Researcher: The target is a bacterial universal stress protein: MEYKKALIIIRNKDYALDGMRSALGLAVENMYSYAHLLDTEIDKLDDNNQDRLEMLRDMEGEVYTNVQSNVDQNGLEFMSIEELGEKLREMDVIVPYGII

The starting design is a 90-residue minibinder: MIKLLRIKAAHKSEDGKRLNVIAEAEIDGKKSIVLAQYRKGKIKINGLAIEGMDPIDAMIYIHENYKKLAEEIVEAFDEELEELYDEFFR

This is the structural model for those sequences.
């Protein structure tokens, strides 16, 4: 059975960690799951959230960002907004997250 | 018309006060994925994907219909969410 691909777009710092945790939740439910922190800076991940990022990556997911400090501080994968646009074409499900 | 199909995943929110829920639903006959935070009969819709609807249109739909969507989701999901919430917060 081919797994569906989902990407969660996060633009609200207040819900960023909840959004990233939800991407892991989708991965556990047999999806290829990704998140993108778009123009959204987060703090250094604590041990629990670092573990969750590693679990997501073990399931072939990833957390992307176009904010260099997120890459430098937390080892997230850089992806420009142009590259995000290309990635979205591959997704079966696109979830804007933290919009209210 | 909103119909709960199943709860895919749940976990405590980062602030520890609400239950994050990932659910499959049917909204007006279309399969949907709902990302929401639940606490004691109240729901906040954090994200929504609706089959056949582009994400920008889904954001507009949520914004324009938020109160009605939240009320219908709570009504459709309440029994399942209350039980699940009690498991995480007891």
């Amino acid at each position: 059975m081919e797994y569906k691909k989902a990407l969660i777009i996060i633009r609200n710092k207040d819900y960023a960690l909840d959004g990233m945790r939800s991407a892991l939740g989708l991965a556990v439910e047999n999806m290829y799951s990704y998140a993108h922190l778009l123009d959204t800076e987060i703090d250094k991940l604590d041990d629990n959230n670092q573990d969750r990022l590693e679990m997501l990556r073990d399931m072939e997911g990833e957390v992307y960002t176009n904010v260099q400090s997120n890459v430098d501080q937390n080892g997230l994968e850089f992806m420009s907004i142009e590259e995000l646009g290309e990635k979205l074409r591959e997704m079966d499900v696109i979830v804007p997250y933290g919009i209210i | 018309m909103i119909k709960l199909l199943r709860i895919k995943a749940a976990h405590k929110s980062e602030d520890g006060k609400r239950l994050n829920v990932i659910a499959e639903a049917e909204i007006d006959g279309k399969k949907s994925i709902v990302l929401a935070q639940y606490r004691k009969g109240k729901i906040k819709i954090n994200g929504l994907a609706i089959e056949g609807m582009d994400p920008i249109d889904a954001m507009i739909y949520i914004h324009e219909n938020y109160k009605k969507l939240a009320e219908e989701i709570v009504e459709a999901f309440d029994e399942e969410l209350e039980e699940l919430y009690d498991e995480f917060f007891r």

How does it sit?

Modeller: Its sheet lies against the target helix running through Asp18, Ser22 and Glu29, while its fourth strand and first helix meet the target's C-terminal stretch, Ile94 to Ile100. All structures and outcomes here are computed, not measured.

Researcher: What does R6V do, in the binder's first strand?

Modeller: It is predicted to be deleterious. Arginine forms a salt bridge with the target's Glu29, whereas the short, uncharged valine finds no lasting partner. Losing that charge pair probably explains the cost.

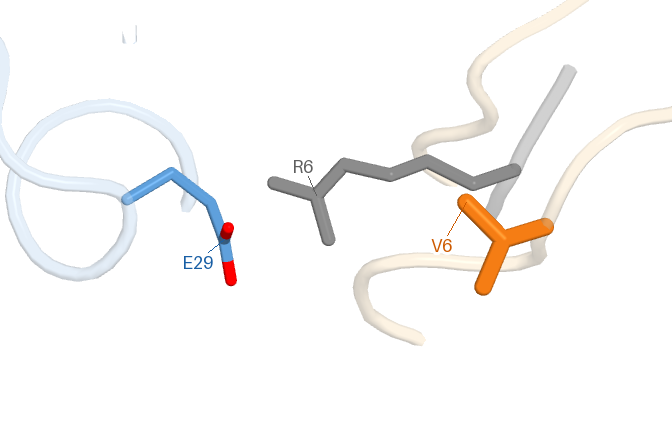
R6V beside the target's Glu29, with the old side chain gray, the new one orange and target residues blue. The close-ups each come from a single predicted structure, whose polar contacts are dashed; a bond that most other predictions lack is treated as absent in the text.

Researcher: And A49V, in the fourth strand?

Modeller: A large predicted loss. Alanine only grazes the target's Val93, Ile94 and Val95. Valine rests against Val93, but the binder's Ile33 loses that residue and its Pro55 loses the target's Pro96. The branched side chain may crowd a tight junction.

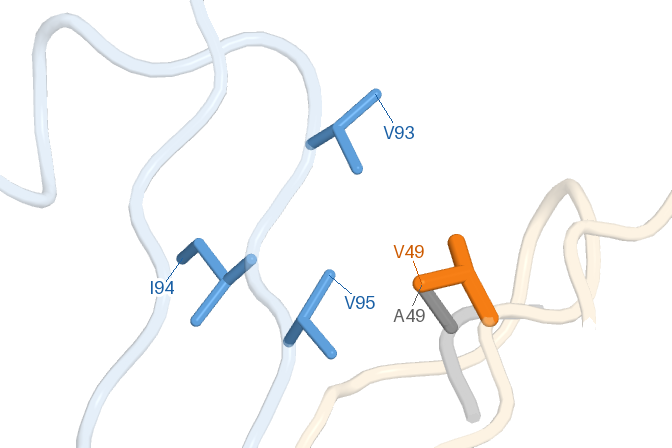
A49V with the target's Val93, Ile94 and Val95.

Researcher: What about P55S, in the first helix?

Modeller: Predicted affinity decreases sharply. Proline's ring lies against the target's Ile94 and Pro96, while serine keeps only Ile94. A small polar group seems a poor cover for this nonpolar patch.

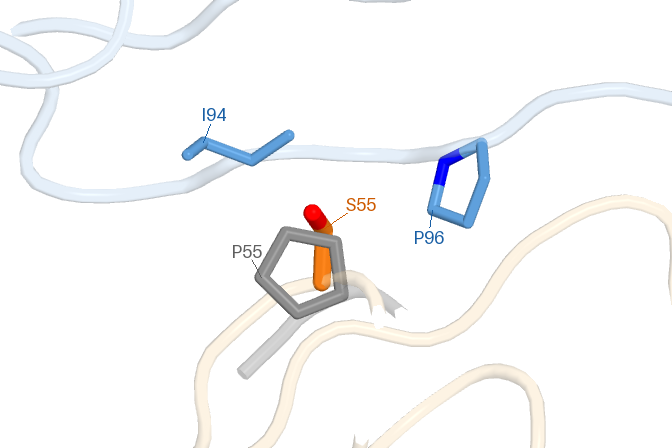
P55S with the target's Ile94 and Pro96.

Researcher: How does E14L/Y66F fare?

Modeller: It is expected to hurt. In the binder's loop, leucine still touches the target's Leu17 and Asp18, but lacks glutamate's backbone hydrogen bond to Asp18 and salt bridge to Arg52. In the first helix, phenylalanine loses tyrosine's contact with the target's Ile100. Either mutation could be responsible.

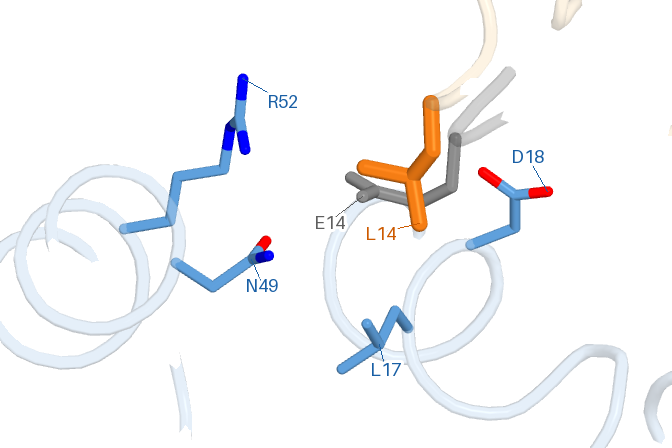
E14L with the target's Leu17, Asp18, Asn49 and Arg52.

Researcher: What happens with K8L, in the first strand?

Modeller: A predicted gain, so it becomes the baseline. Lysine leans on the target's Glu29, while leucine merely brushes Leu26 and Glu29. The binder's His11 also gains a hydrogen bond to the target's Ser22, which may contribute, though leucine's own contacts explain little.

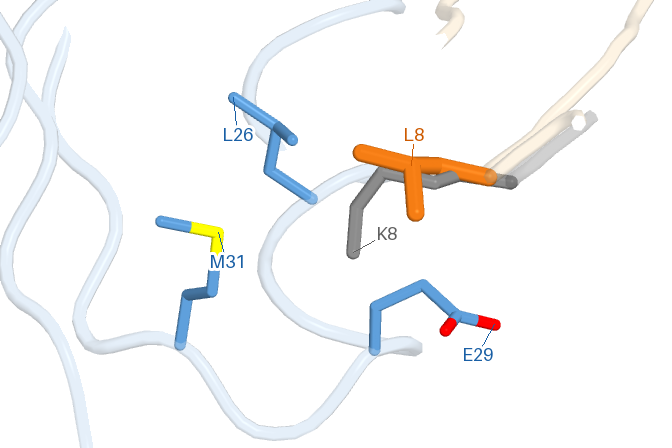
K8L with the target's Leu26, Glu29 and Met31.

Researcher: And I33V, in the third strand?

Modeller: It is predicted to be neutral, and the baseline stays. Isoleucine now hardly reaches the target's Val93, and valine sits closer against it. Both are branched and nonpolar, which may make them interchangeable here.

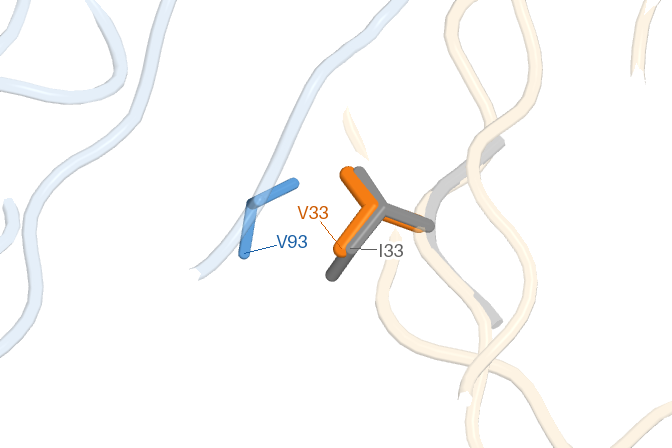
I33V with the target's Val93.

Researcher: What about L8E/E14Y?

Modeller: That mutant is predicted to be very harmful. Glutamate at binder position 8 puts a negative charge beside the target's Glu29. Tyrosine at 14 trades the salt bridge with the target's Arg52 for hydrogen bonds to Asn49 and Arg52. Charge repulsion is a plausible cause, but neither mutation is isolated.

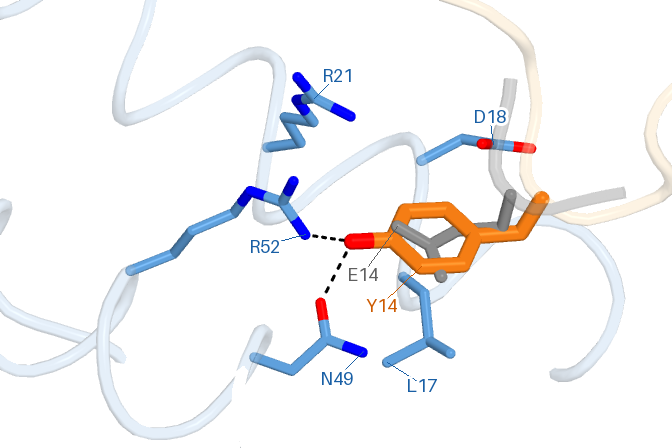
E14Y with the target's Leu17, Asp18, Arg21, Asn49 and Arg52.

Researcher: How about M59L, in the first helix?

Modeller: It is expected to hurt badly. Methionine spans the target's Pro96 and Ile99, but leucine reaches only Pro96. Both are hydrophobic, so methionine's length and flexibility probably matter.

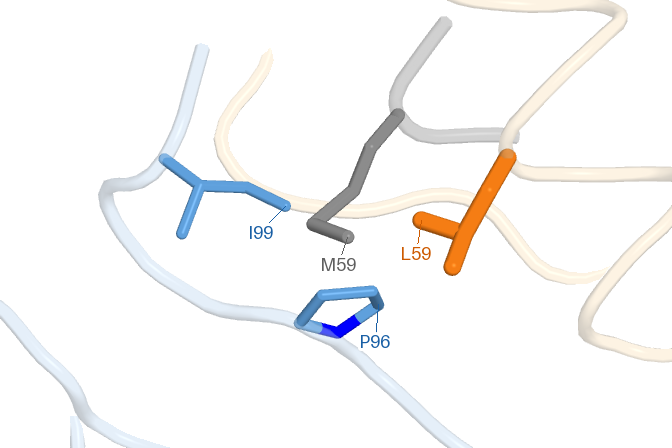
M59L with the target's Pro96 and Ile99.

Researcher: What does E14N/Y66H do?

Modeller: Predicted affinity increases, and both mutations join the baseline. Asparagine gives up the salt bridge to the target's Arg52, keeps the backbone hydrogen bond to Asp18 and adds a bond to Asn49. It also removes a negative charge near Asp18. Histidine stays against the target's Ile100, and the binder's Lys44 and His63 gain contacts with that tail. The credit cannot be divided.

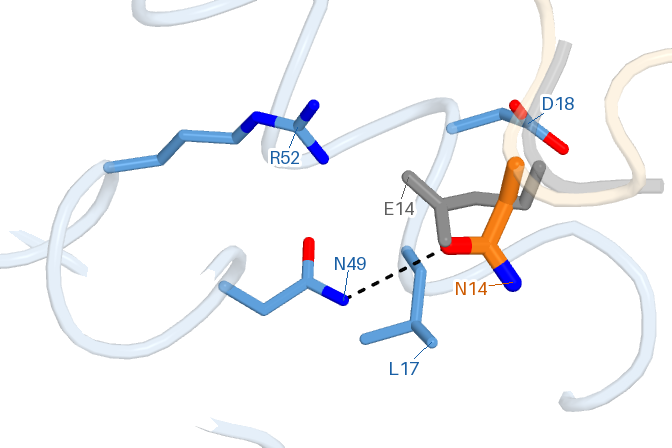
E14N with the target's Leu17, Asp18, Asn49 and Arg52.

Researcher: And N20R/H66R?

Modeller: The predicted loss is large. In the second strand, Asn20 hydrogen-bonds to the target's Asp18. Arginine makes a salt bridge there, but also approaches the target's positive Arg21. The binder's Arg66 keeps contact with Ile100. The whole binder shifts and its Asn14 loses its contacts, which perhaps outweighs the new charge pair.

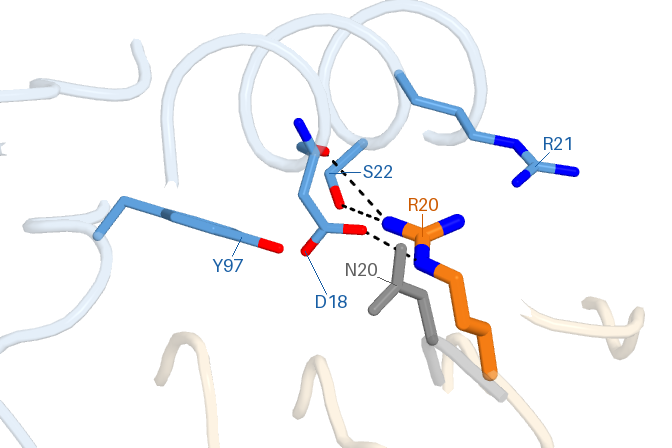
N20R with the target's Asp18, Arg21, Ser22 and Tyr97.

Researcher: What about N14Y/Q37W?

Modeller: It is predicted to be harmful. Tyrosine retains the target's Leu17 and Asp18 as partners but drops the hydrogen bond to Asn49. In the third strand, tryptophan keeps glutamine's contact with the target's Tyr15 and adds Asp18. Bulky rings may suit this polar region poorly, though which is at fault is unclear.

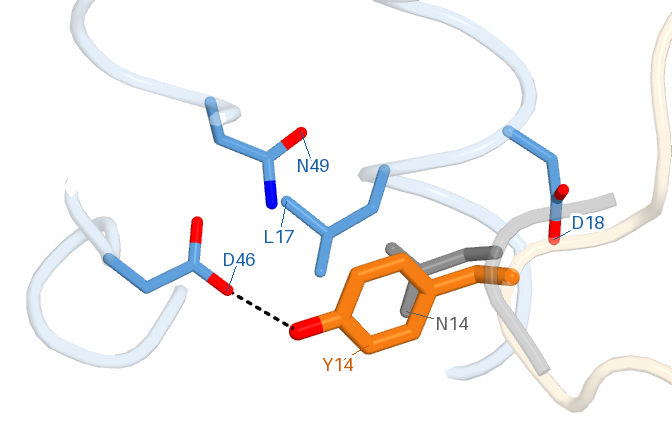
N14Y with the target's Leu17, Asp18, Asp46 and Asn49.

Researcher: How does G47S/L48F fare, in the fourth strand?

Modeller: It is predicted to be strongly deleterious. The original glycine and leucine lightly skirt the target's Val95 and Pro96. The mutant cannot be placed reliably on the target, so its contacts are unknown. Added bulk might disrupt strand pairing or the binder's own fold.

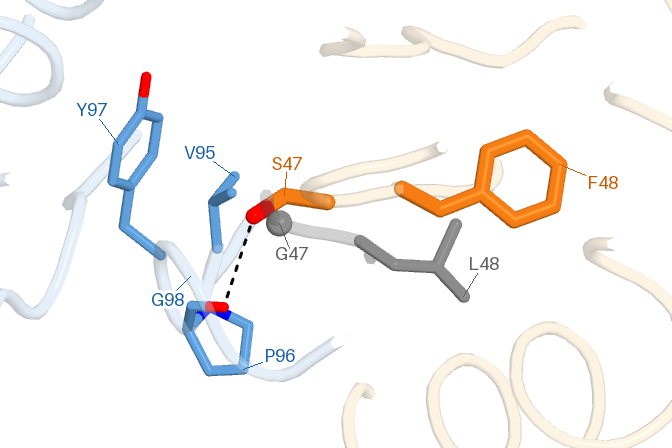
G47S/L48F with the target's Val95, Pro96, Tyr97 and Gly98.

Researcher: And K44G, in the same strand?

Modeller: Predicted affinity decreases. Lysine hydrogen-bonds to the target's Tyr15 and the backbone of Ile100, and also lies along Ile100. Glycine offers none of this, and the binder's Ile62 and His63 lose the target's Ile99, suggesting that lysine helps hold the tail in place.

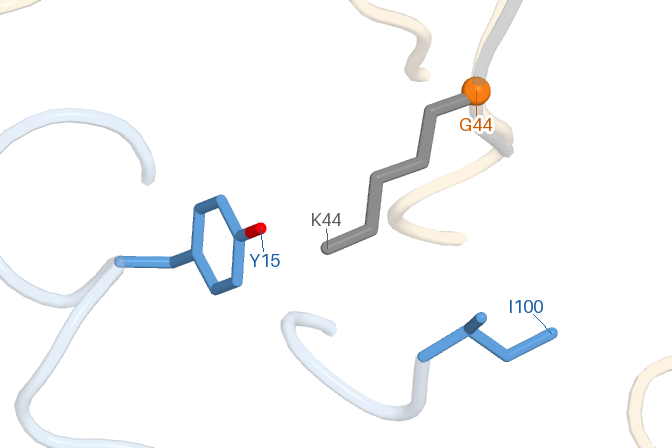
K44G with the target's Tyr15 and Ile100.

Researcher: What does N14Q do, in the loop?

Modeller: It is predicted to be harmless but no improvement, so asparagine stays. Glutamine keeps the contact with the target's Leu17 and the backbone hydrogen bond to Asp18. It lies closer along Asp18 and loses the bond to Asn49, which therefore seems dispensable.

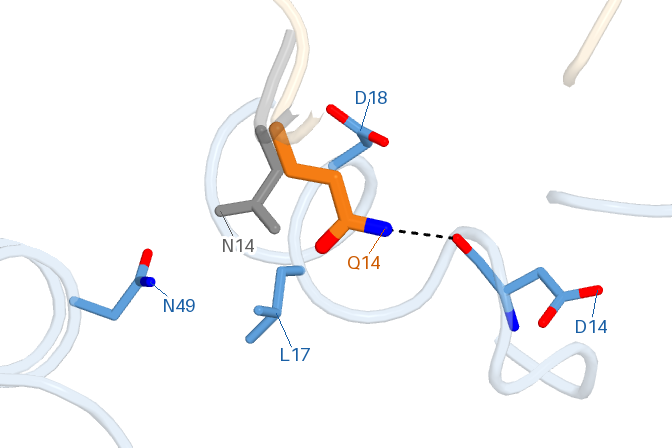
N14Q with the target's Asp14, Leu17, Asp18 and Asn49.

Researcher: What about L35F, in the third strand?

Modeller: It is predicted to be beneficial and enters the baseline. Leucine touches the target's Val95 and Tyr97. Phenylalanine keeps those and reaches the target's Ile8, Ser22 and Leu26. The larger ring probably fills a mostly hydrophobic hollow between the helix and the C-terminal stretch.

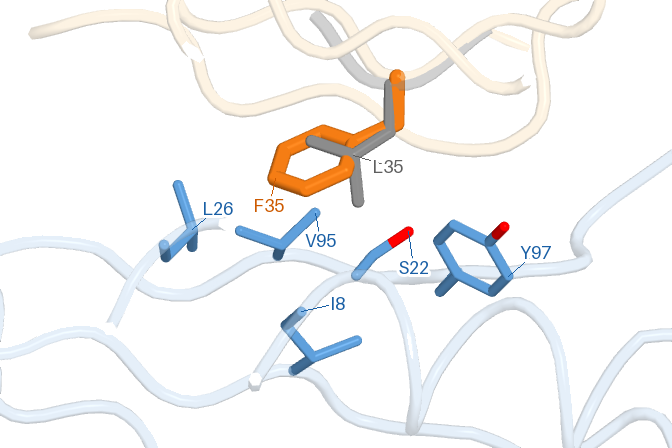
L35F with the target's Ile8, Ser22, Leu26, Val95 and Tyr97.

Researcher: And A9H/I33L?

Modeller: It is expected to help, and both are carried forward. In the first strand, alanine meets only the target's Gly25, while histidine extends to Val28 and hydrogen-bonds to Glu29, as the binder's Arg6 loses its salt bridge there. Leucine at 33 makes lighter contact than isoleucine, skimming the target's Leu26 and Val93. The binder's Asn46 gains backbone pairing with the target's Ile99. Histidine's reach is a plausible reason, but it is not isolated.

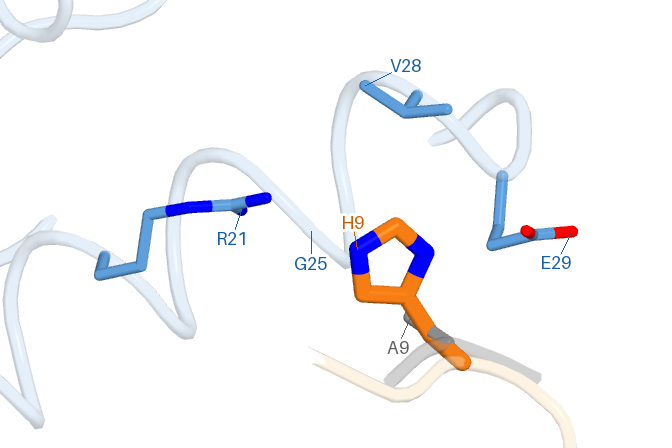
A9H with the target's Arg21, Gly25, Val28 and Glu29.

Researcher: What does I45F do, in the fourth strand?

Modeller: Predicted affinity decreases steeply. Either side chain scarcely meets the target's Ile100, so direct contact does not explain it. The binder's Lys44 stops lying against Ile100 and its Asn46 loses the pairing with Ile99, hinting that the ring disturbs the strand.

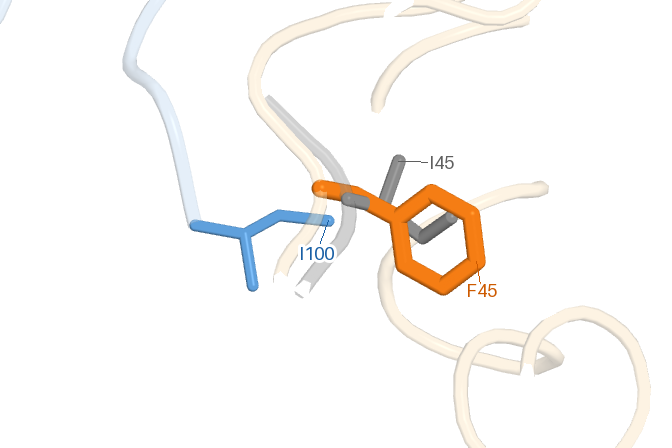
I45F with the target's Ile100.

Researcher: Which design comes out best overall?

Modeller: The one carrying K8L/A9H/E14N/I33L/L35F/Y66H, predicted to bind far better than the start, with a confidently modelled interface: MIKLLRILHAHKSNDGKRLNVIAEAEIDGKKSLVFAQYRKGKIKINGLAIEGMDPIDAMIYIHENHKKLAEEIVEAFDEELEELYDEFFR

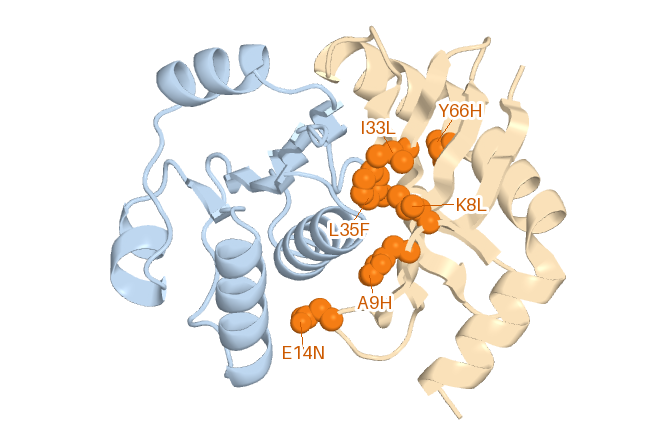
The final complex, with the target pale blue, the binder pale orange and side chains that differ from the start as orange spheres.

Researcher: So what does this target want from a binder?

Modeller: The predictions favor close nonpolar cover of the target's Ile94 to Ile100, supplied by the binder's Pro55, Met59 and Ile62, with Phe35 bridging to the target's Leu26. They favor a fourth strand that pairs with that stretch through the backbone of binder residues 46 and 48, with Lys44 holding the target's Ile100 and His66 alongside.

On the target's helix, they favor a salt bridge or hydrogen bond to Glu29, as from the binder's Arg6 or His9, and leucine over lysine at binder position 8. Near the target's Asp18, neutral amides fit: asparagine or glutamine at binder position 14, and asparagine at 20.

They disfavor extra bulk at binder positions 45 and 49, or at 47 and 48 together, and losing reach at 44, 55 or 59. Like charges beside the target's Glu29 or Arg21 also look worth avoiding, though that evidence comes from paired mutations.